Mutations in an antibody Fv modelled against a cell wall-binding repeat-containing protein

The target is a cell wall-binding repeat-containing protein, possibly a single domain of it.

Target sequence: MRSGIVYIASGENYPDALSASAAAVQEYAPVFLVTKNSIPDATKAVLSSFKPLRIVVLGGPNTISDAVVSEIGQYLRP

Starting Fv, with heavy (H:) and light (L:) chains each numbered sequentially: VH: QVQLVQSGAEMKKPGSSVKVSCKASGGSFYIYSIDWVRQAPGQGLEWMGGILPIFDTTKYAEKFQGRLTITADRATNTAYMELSSLRFEDTAIYYCARLDIVGWIPGYIDYWGQGTLVTVSS VL: DIVMTQSPLSLPVTPGEPASISCRSNQSLVLGYDLNLLNWYLQRPGQSPQVLIYFASLRAPGVPDRFSGSGSGTDFTLKISRVEAEDVGVYYCMQSLQYPLTFGPGTKVDIK

This is the structural model for those sequences.
Amino acid sequence: MRSGIVYIASGENYPDALSASAAAVQEYAPVFLVTKNSIPDATKAVLSSFKPLRIVVLGGPNTISDAVVSEIGQYLRP
Amino acid sequence: QVQLVQSGAEMKKPGSSVKVSCKASGGSFYIYSIDWVRQAPGQGLEWMGGILPIFDTTKYAEKFQGRLTITADRATNTAYMELSSLRFEDTAIYYCARLDIVGWIPGYIDYWGQGTLVTVSS
Amino acid sequence: DIVMTQSPLSLPVTPGEPASISCRSNQSLVLGYDLNLLNWYLQRPGQSPQVLIYFASLRAPGVPDRFSGSGSGTDFTLKISRVEAEDVGVYYCMQSLQYPLTFGPGTKVDIK
Repeated sequence: MRSGIVYIASGENYPDALSASAAAVQEYAPVFLVTKNSIPDATKAVLSSFKPLRIVVLGGPNTISDAVVSEIGQYLRP
Repeated sequence: QVQLVQSGAEMKKPGSSVKVSCKASGGSFYIYSIDWVRQAPGQGLEWMGGILPIFDTTKYAEKFQGRLTITADRATNTAYMELSSLRFEDTAIYYCARLDIVGWIPGYIDYWGQGTLVTVSS
Repeated sequence: DIVMTQSPLSLPVTPGEPASISCRSNQSLVLGYDLNLLNWYLQRPGQSPQVLIYFASLRAPGVPDRFSGSGSGTDFTLKISRVEAEDVGVYYCMQSLQYPLTFGPGTKVDIK
């Protein structure tokens, strides 16, 4: 992770995942996939280690819940 | 609870093909890679390849390139492997496995199917 | 390809006593600063493998706390603090830093 930026998209919404992938290539940022209501365990471990400077979440509350967005925010660098 | 259920045992002749199914339930099908690992009798575990269903992207171990095809059907939450030009040394238990992948990082396998015995004999 | 080795290949144990299994790689498994992409699996007789430890030290859900993992870089250890009868089987390490995914040869744990 060269830029300190992580993109997050729902794996249940293909257009958001595809858009995140295009933006991520341009910024040398990884794309991590979540579901509406959960973050996979390996993704949590990687986020805890990386402590990204900025997280870009693609999708509204119908594709990624407010609870997941709030949890994602906890991985930001202090 | 996540469950991976595979199709039943197969008896095959050398030179033929086998197709094994792996139906996933109890979790998201799209964001996890479905990988295939085989185990010859009395031997260890050998990774063969996998598919990430959201992007339909595949990876194959070099030794299986050209003989192995992995596909996914998102409508039925089922992945398939097809191994062609079977040889006696392809006799093994074939497992599907769910890889908790993180971006481009292969994460770890968190769930395994029950295995499918494929026997190749004359 | 990353080559994984294990020692011992056979480990007779007495229930109630500790056990320790070593795994080594021919390349560092570190990603970033502190992620070690090394995983441990148990295959009980007649069963599919199941995950015990991921990323060197993280216990998978439902795995008893008598199982612990440690190590970094190229050297890793799985410990069972107090062996139980259901712990018999073959233990495999697997690296997941890069494709192809590769497993160690296995350590067969049996009751003495």

All structures and effects on binding described here are computed rather than measured, and the predictions may be mistaken.

1. The first variant is H:V102->N, in CDR-H3, where the valine rests against F32, A42, T43 and V46 (residues without a prefix belong to the target). The modelled interaction gets much weaker, and the starting design remains the parent sequence. No reliable bound arrangement emerges. Asparagine is close to valine in size, so polarity is the likely problem: its amide would be buried on a largely nonpolar patch with few hydrogen-bonding partners.

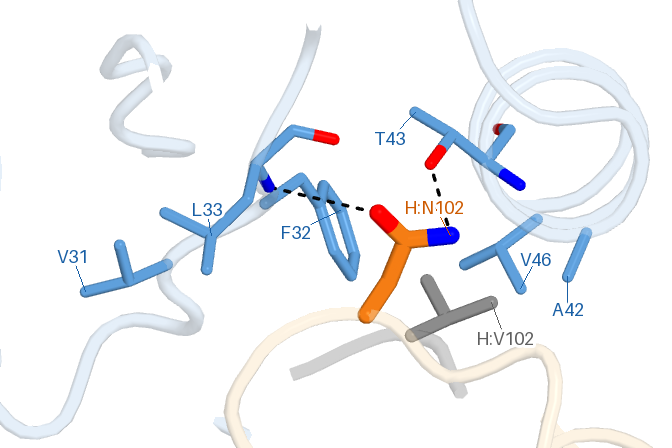
H:V102->N beside target F32, A42, T43 and V46, with the old side chain in gray, the new one in orange and target residues in blue. Throughout, dashed lines are the polar contacts of just the one model drawn; the discussion ignores those that don't recur across predictions.

2. In H:I54->V/H:F55->N/L:D34->H, the CDR-H2 isoleucine originally contacts G11 and L33, the neighboring phenylalanine lies against Y14 and A17, and the CDR-L1 aspartate hydrogen-bonds to S49. This variant ranks worse and is set aside. The model cannot place it with confidence. Reduced nonpolar surface in CDR-H2 and a disturbed bond to S49 are both plausible causes, but they cannot be separated.

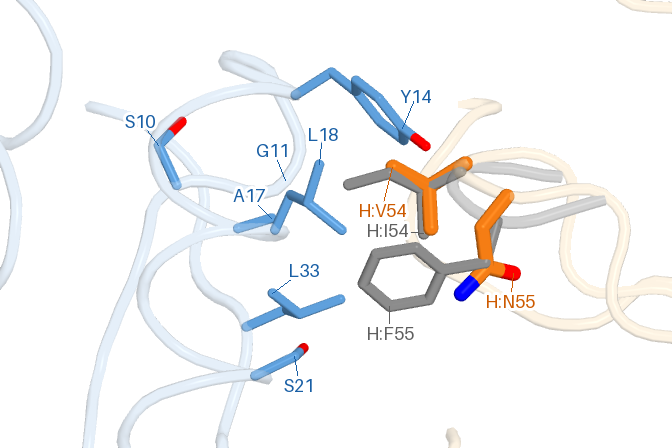
H:I54->V/H:F55->N, overlaid on the parent's pose, near target G11, Y14, A17 and L33.

3. H:I31->A/L:L58->S shortens two aliphatic side chains. H:I31, in CDR-H1, fits against G11, L33, V34 and P40, whereas L:L58, in CDR-L2, only grazes A45. By the model, the variant is far less likely to bind, so the parent sequence stays. Its position on the target is uncertain. Alanine probably cannot fill the space that isoleucine occupies between the target's strand and loops, although the light-chain mutation may also contribute.

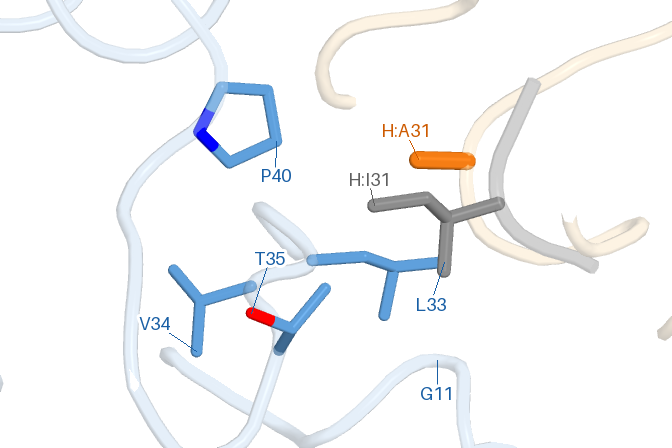
H:I31->A with target G11, L33, V34 and P40.

4. The next pair is H:Y108->F/L:P61->G. The tyrosine, in CDR-H3, sits against A42, and the proline, in CDR-L2, has marginal contact with D41. Computed binding goes up, and both mutations enter the parent sequence. H:F108 keeps the contact with A42 and also reaches D41, while L:G61 makes no consistent contact with the target. Removing the hydroxyl may let the ring settle against this end of the helix without burying a polar group. Glycine could also relax the light-chain loop, so neither mutation can be credited alone.

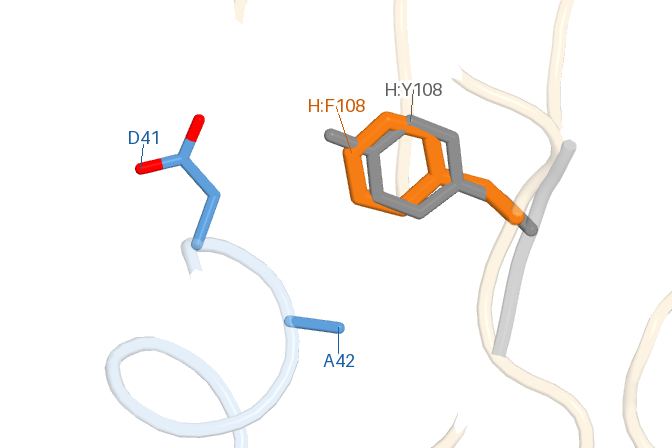
H:Y108->F next to target D41 and A42.

5. H:D100->W/H:G103->D/L:L35->N alters CDR-H3 and CDR-L1 together. In the parent sequence, H:D100 contacts A42 and hydrogen-bonds to the backbone of D41 and A42. H:G103 brushes V31 and F32, and L:L35 leans on V46 and S49. The variant ranks far worse and is discarded. With no dependable model of the complex, the reasons are inferred from chemistry. A carboxylate suits the exposed backbone NH groups at the start of a helix, and tryptophan cannot accept those bonds. The other two mutations bring a charge and an amide close to nonpolar target residues.

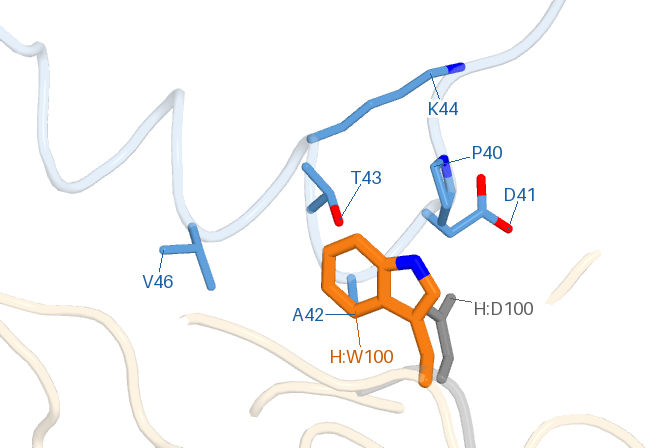
H:D100->W, overlaid on the parent's pose, around target P40, D41, A42 and T43.

6. H:I54->R/L:L35->V/L:Y54->F replaces the isoleucine on G11 and L33, the leucine on V46 and S49, and a framework tyrosine at the fringe of D41. Predicted binding drops sharply, leaving the parent sequence unchanged. The variant finds no well-defined placement. Arginine is long and charged for a site that holds a compact hydrocarbon, and valine may be too short to reach the helix as leucine does. The effect of losing the tyrosine hydroxyl cannot be read from this combination.

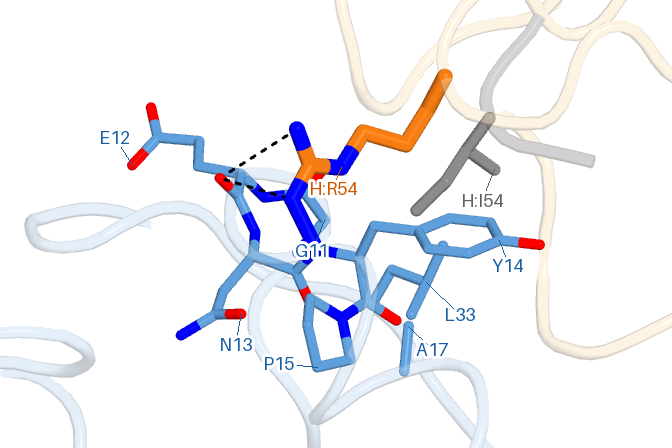
H:I54->R among target G11, E12, Y14 and L33.

7. The single mutation L:F55->P falls in CDR-L2, where the phenylalanine covers A42 and A45. The modelled interaction becomes much weaker, and the mutation is not kept. No convincing complex is obtained. These alanines lie a helical turn apart and offer a low, nonpolar surface well suited to an aromatic ring. Proline probably leaves that surface uncovered, and its constrained backbone may also distort the loop.

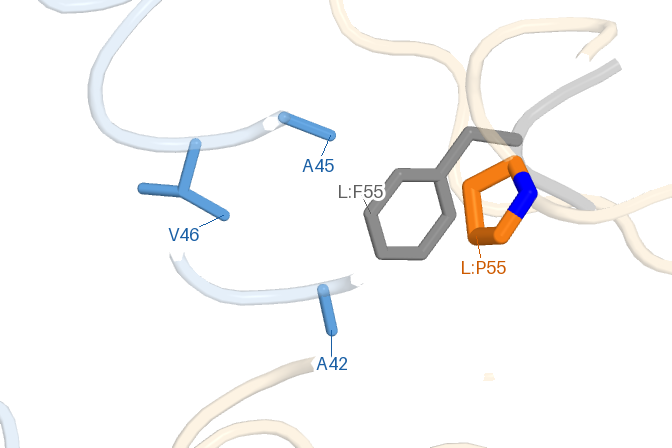
L:F55->P, overlaid on the parent's pose, facing target A42, A45 and V46.

8. L:D34->T/L:L35->W/L:Y54->L changes the aspartate bonded to S49, the adjacent leucine on V46 and S49, and the tyrosine that skims D41. The model rates this variant as much less likely to bind, and it is dropped. Its binding geometry is unresolved. Tryptophan may be too bulky for the space beside V46, and threonine may not reproduce the bond to S49, but the loss cannot be assigned to any one mutation.

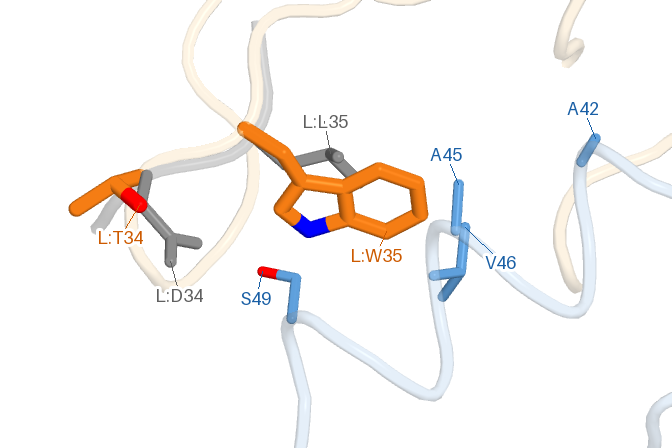
L:D34->T/L:L35->W, overlaid on the parent's pose, along target A42, A45, V46 and S49.

9. L:D34->I changes only the aspartate that hydrogen-bonds to target S49. Computed binding goes down, so the parent sequence keeps its aspartate. Isoleucine still touches S49, but its side chain cannot form the hydrogen bond. The comparison suggests that this serine is better served by a polar partner than by nonpolar contact alone.

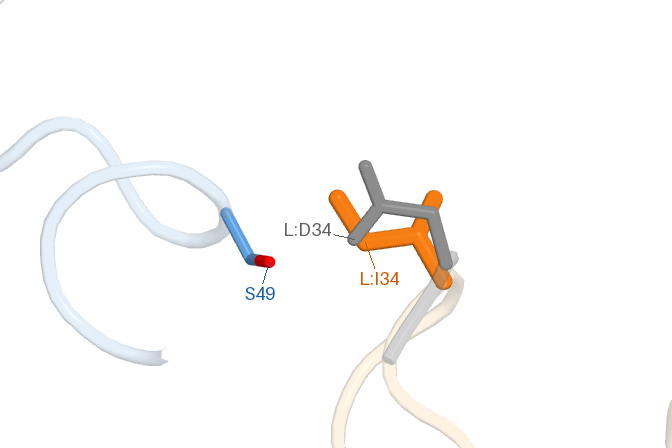
L:D34->I beside target S49.

10. In H:Y30->N/L:L35->Y/L:F55->D, the CDR-H1 tyrosine has only slight contact with G11. The light-chain residues both lie on the helix, L:L35 at V46 and S49 and L:F55 at A42 and A45. The result ranks far below the parent sequence and is not carried forward. The model settles on no trustworthy orientation. Aspartate would put a charge over the alanines, consistent with the need for nonpolar cover suggested by variant 7, and tyrosine may crowd V46. Every variant so far that replaces L:L35 ranks much worse, though each carries other mutations too.

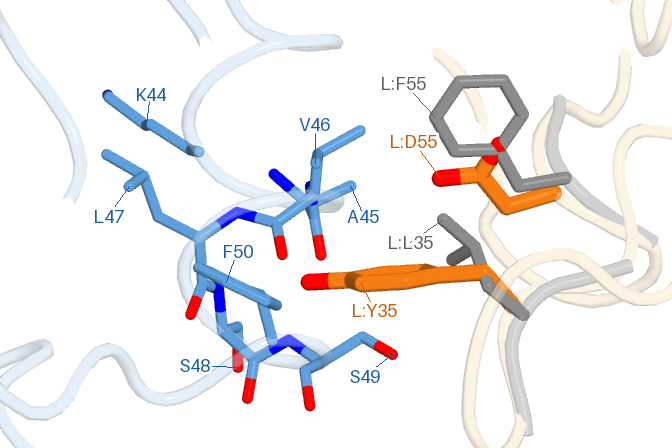
L:L35->Y/L:F55->D, overlaid on the parent's pose, near target A45, V46, S49 and F50.

11. H:Y30->M exchanges the tyrosine that grazes G11 for a flexible, nonpolar side chain. The modelled interaction gets stronger, and this variant becomes the parent sequence. Methionine itself makes no more than a glancing contact with G11, but H:I54 now also lies against Y14. The benefit may therefore be indirect, with the slimmer side chain allowing CDR-H2 to sit closer to the target loop. The local contact alone does not explain it.

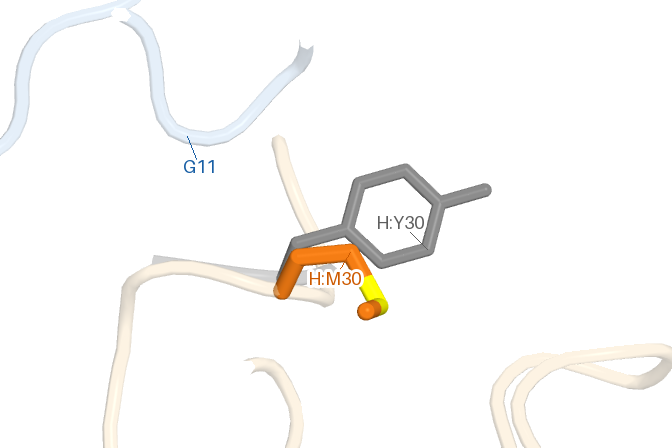
H:Y30->M next to target G11.

12. H:W104->M/L:V30->L/L:Y54->W replaces a CDR-H3 tryptophan resting on P30, a CDR-L1 valine with no persistent target contact, and the framework tyrosine at the edge of D41. By the model, this variant is more likely to bind, and all three mutations join the parent sequence. L:W54 spreads across D41, A42 and A45, while H:F108 gives up its contact with D41. Neither H:M104 nor L:L30 engages the target consistently. Broader coverage of the helix by the indole ring is the most apparent explanation, although no variant isolates it. The contact with P30 seems dispensable in this setting.

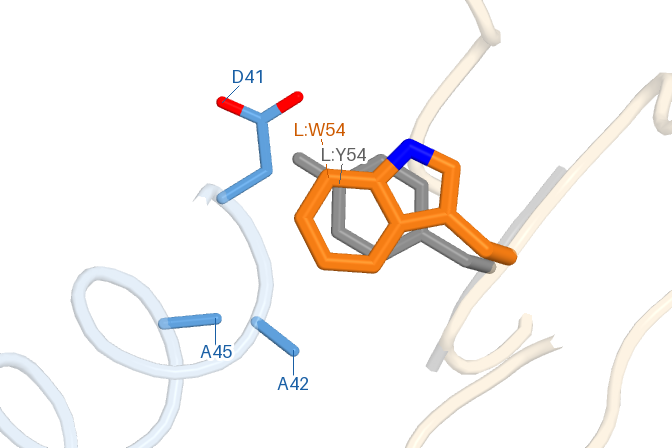
L:Y54->W with target D41, A42 and A45.

13. H:S28->K lengthens a CDR-H1 residue that just reaches T35 and gives it a positive charge. The variant ranks worse, and the serine is retained. Lysine nevertheless forms a salt bridge with E12 and lies against T35, so the contacts do not account for the outcome. One possibility is that an exposed ion pair repays too little of the cost of desolvating and ordering a long side chain.

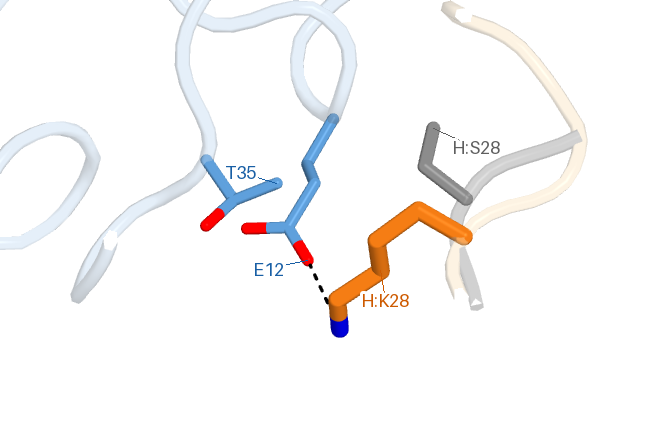
H:S28->K near target E12 and T35.

14. H:I54->T/H:F108->L changes the isoleucine on G11 and L33 and the phenylalanine on A42. Computed binding falls steeply, and the parent sequence stands. No credible bound structure results. Threonine keeps the branching of isoleucine but is smaller and more polar, which may suit L33 poorly. Leucine remains hydrophobic but lacks the flat face that phenylalanine offers A42. Either mutation, or both, could be responsible.

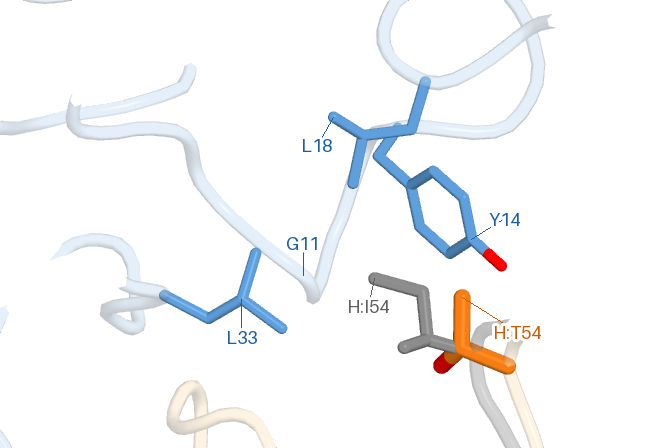
H:I54->T, overlaid on the parent's pose, with target G11, Y14 and L33.

15. H:F108->L/L:L58->Y pairs the same replacement over A42 with a larger residue at the leucine that brushes A45. The modelled interaction is much weaker, and this variant is also set aside. Its placement again remains uncertain. The mutation shared with variant 14 points to a preference for an aromatic ring at H:108, but crowding by the new tyrosine cannot be excluded.

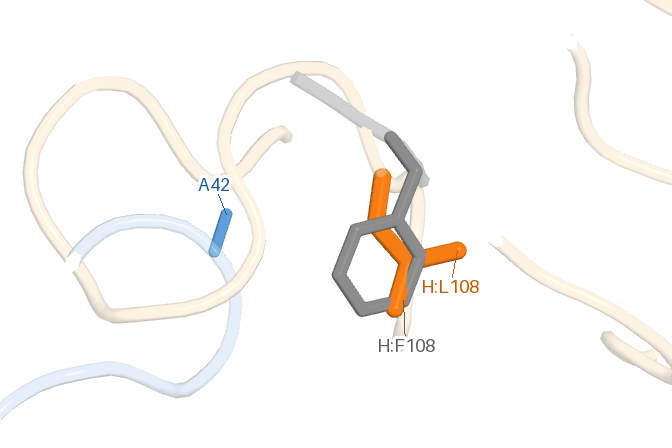
H:F108->L, overlaid on the parent's pose, beside target A42.

The best design overall is variant 12, which carries H:Y30->M/H:W104->M/H:Y108->F/L:V30->L/L:Y54->W/L:P61->G. It ranks far better than the starting Fv, and its interface is predicted with moderate confidence.

Final sequence: VH: QVQLVQSGAEMKKPGSSVKVSCKASGGSFMIYSIDWVRQAPGQGLEWMGGILPIFDTTKYAEKFQGRLTITADRATNTAYMELSSLRFEDTAIYYCARLDIVGMIPGFIDYWGQGTLVTVSS VL: DIVMTQSPLSLPVTPGEPASISCRSNQSLLLGYDLNLLNWYLQRPGQSPQVLIWFASLRAGGVPDRFSGSGSGTDFTLKISRVEAEDVGVYYCMQSLQYPLTFGPGTKVDIK

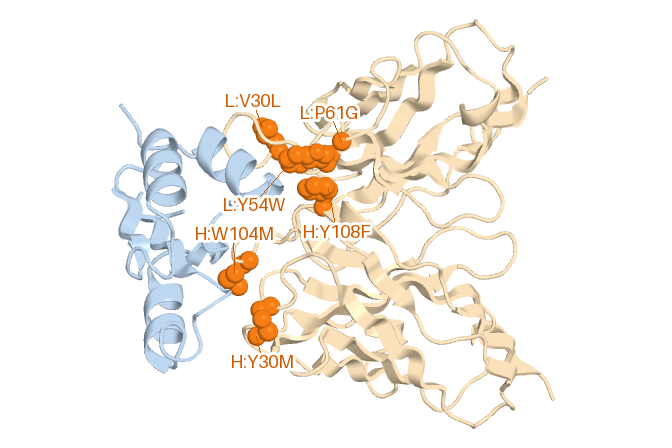
The final complex, with the target in pale blue, the binder in pale orange and the side chains that differ from the start as orange spheres.

For this target, the predictions favor close nonpolar coverage of the helical face from D41 to F50 and of the adjoining strand. A small hydrophobic residue, valine at H:102, fits between F32 and the helix. Aromatic rings at L:55, L:54 and H:108 cover A42, with the light-chain pair extending over A45, while leucines at L:35 and L:31 meet V46 and F50, respectively. Isoleucines at H:31 and H:54 occupy the patch around G11 and L33, H:Y32 lies on P40, and methionine is preferred to tyrosine at nearby H:30. The favored polar contacts come from aspartates, with H:D100 bonding to the backbone of D41 and A42 and L:D34 to S49.

Single mutations give the clearest guidance on what to avoid: the model disfavors a polar amide at H:102, proline in place of the ring at L:55, a hydrocarbon at L:34 and lysine at H:28, despite its salt bridge. Combined mutations suggest, less firmly, that one should avoid shrinking or charging the isoleucine positions, resizing L:L35, replacing H:D100 with a bulky residue or removing the aromatic ring at H:108.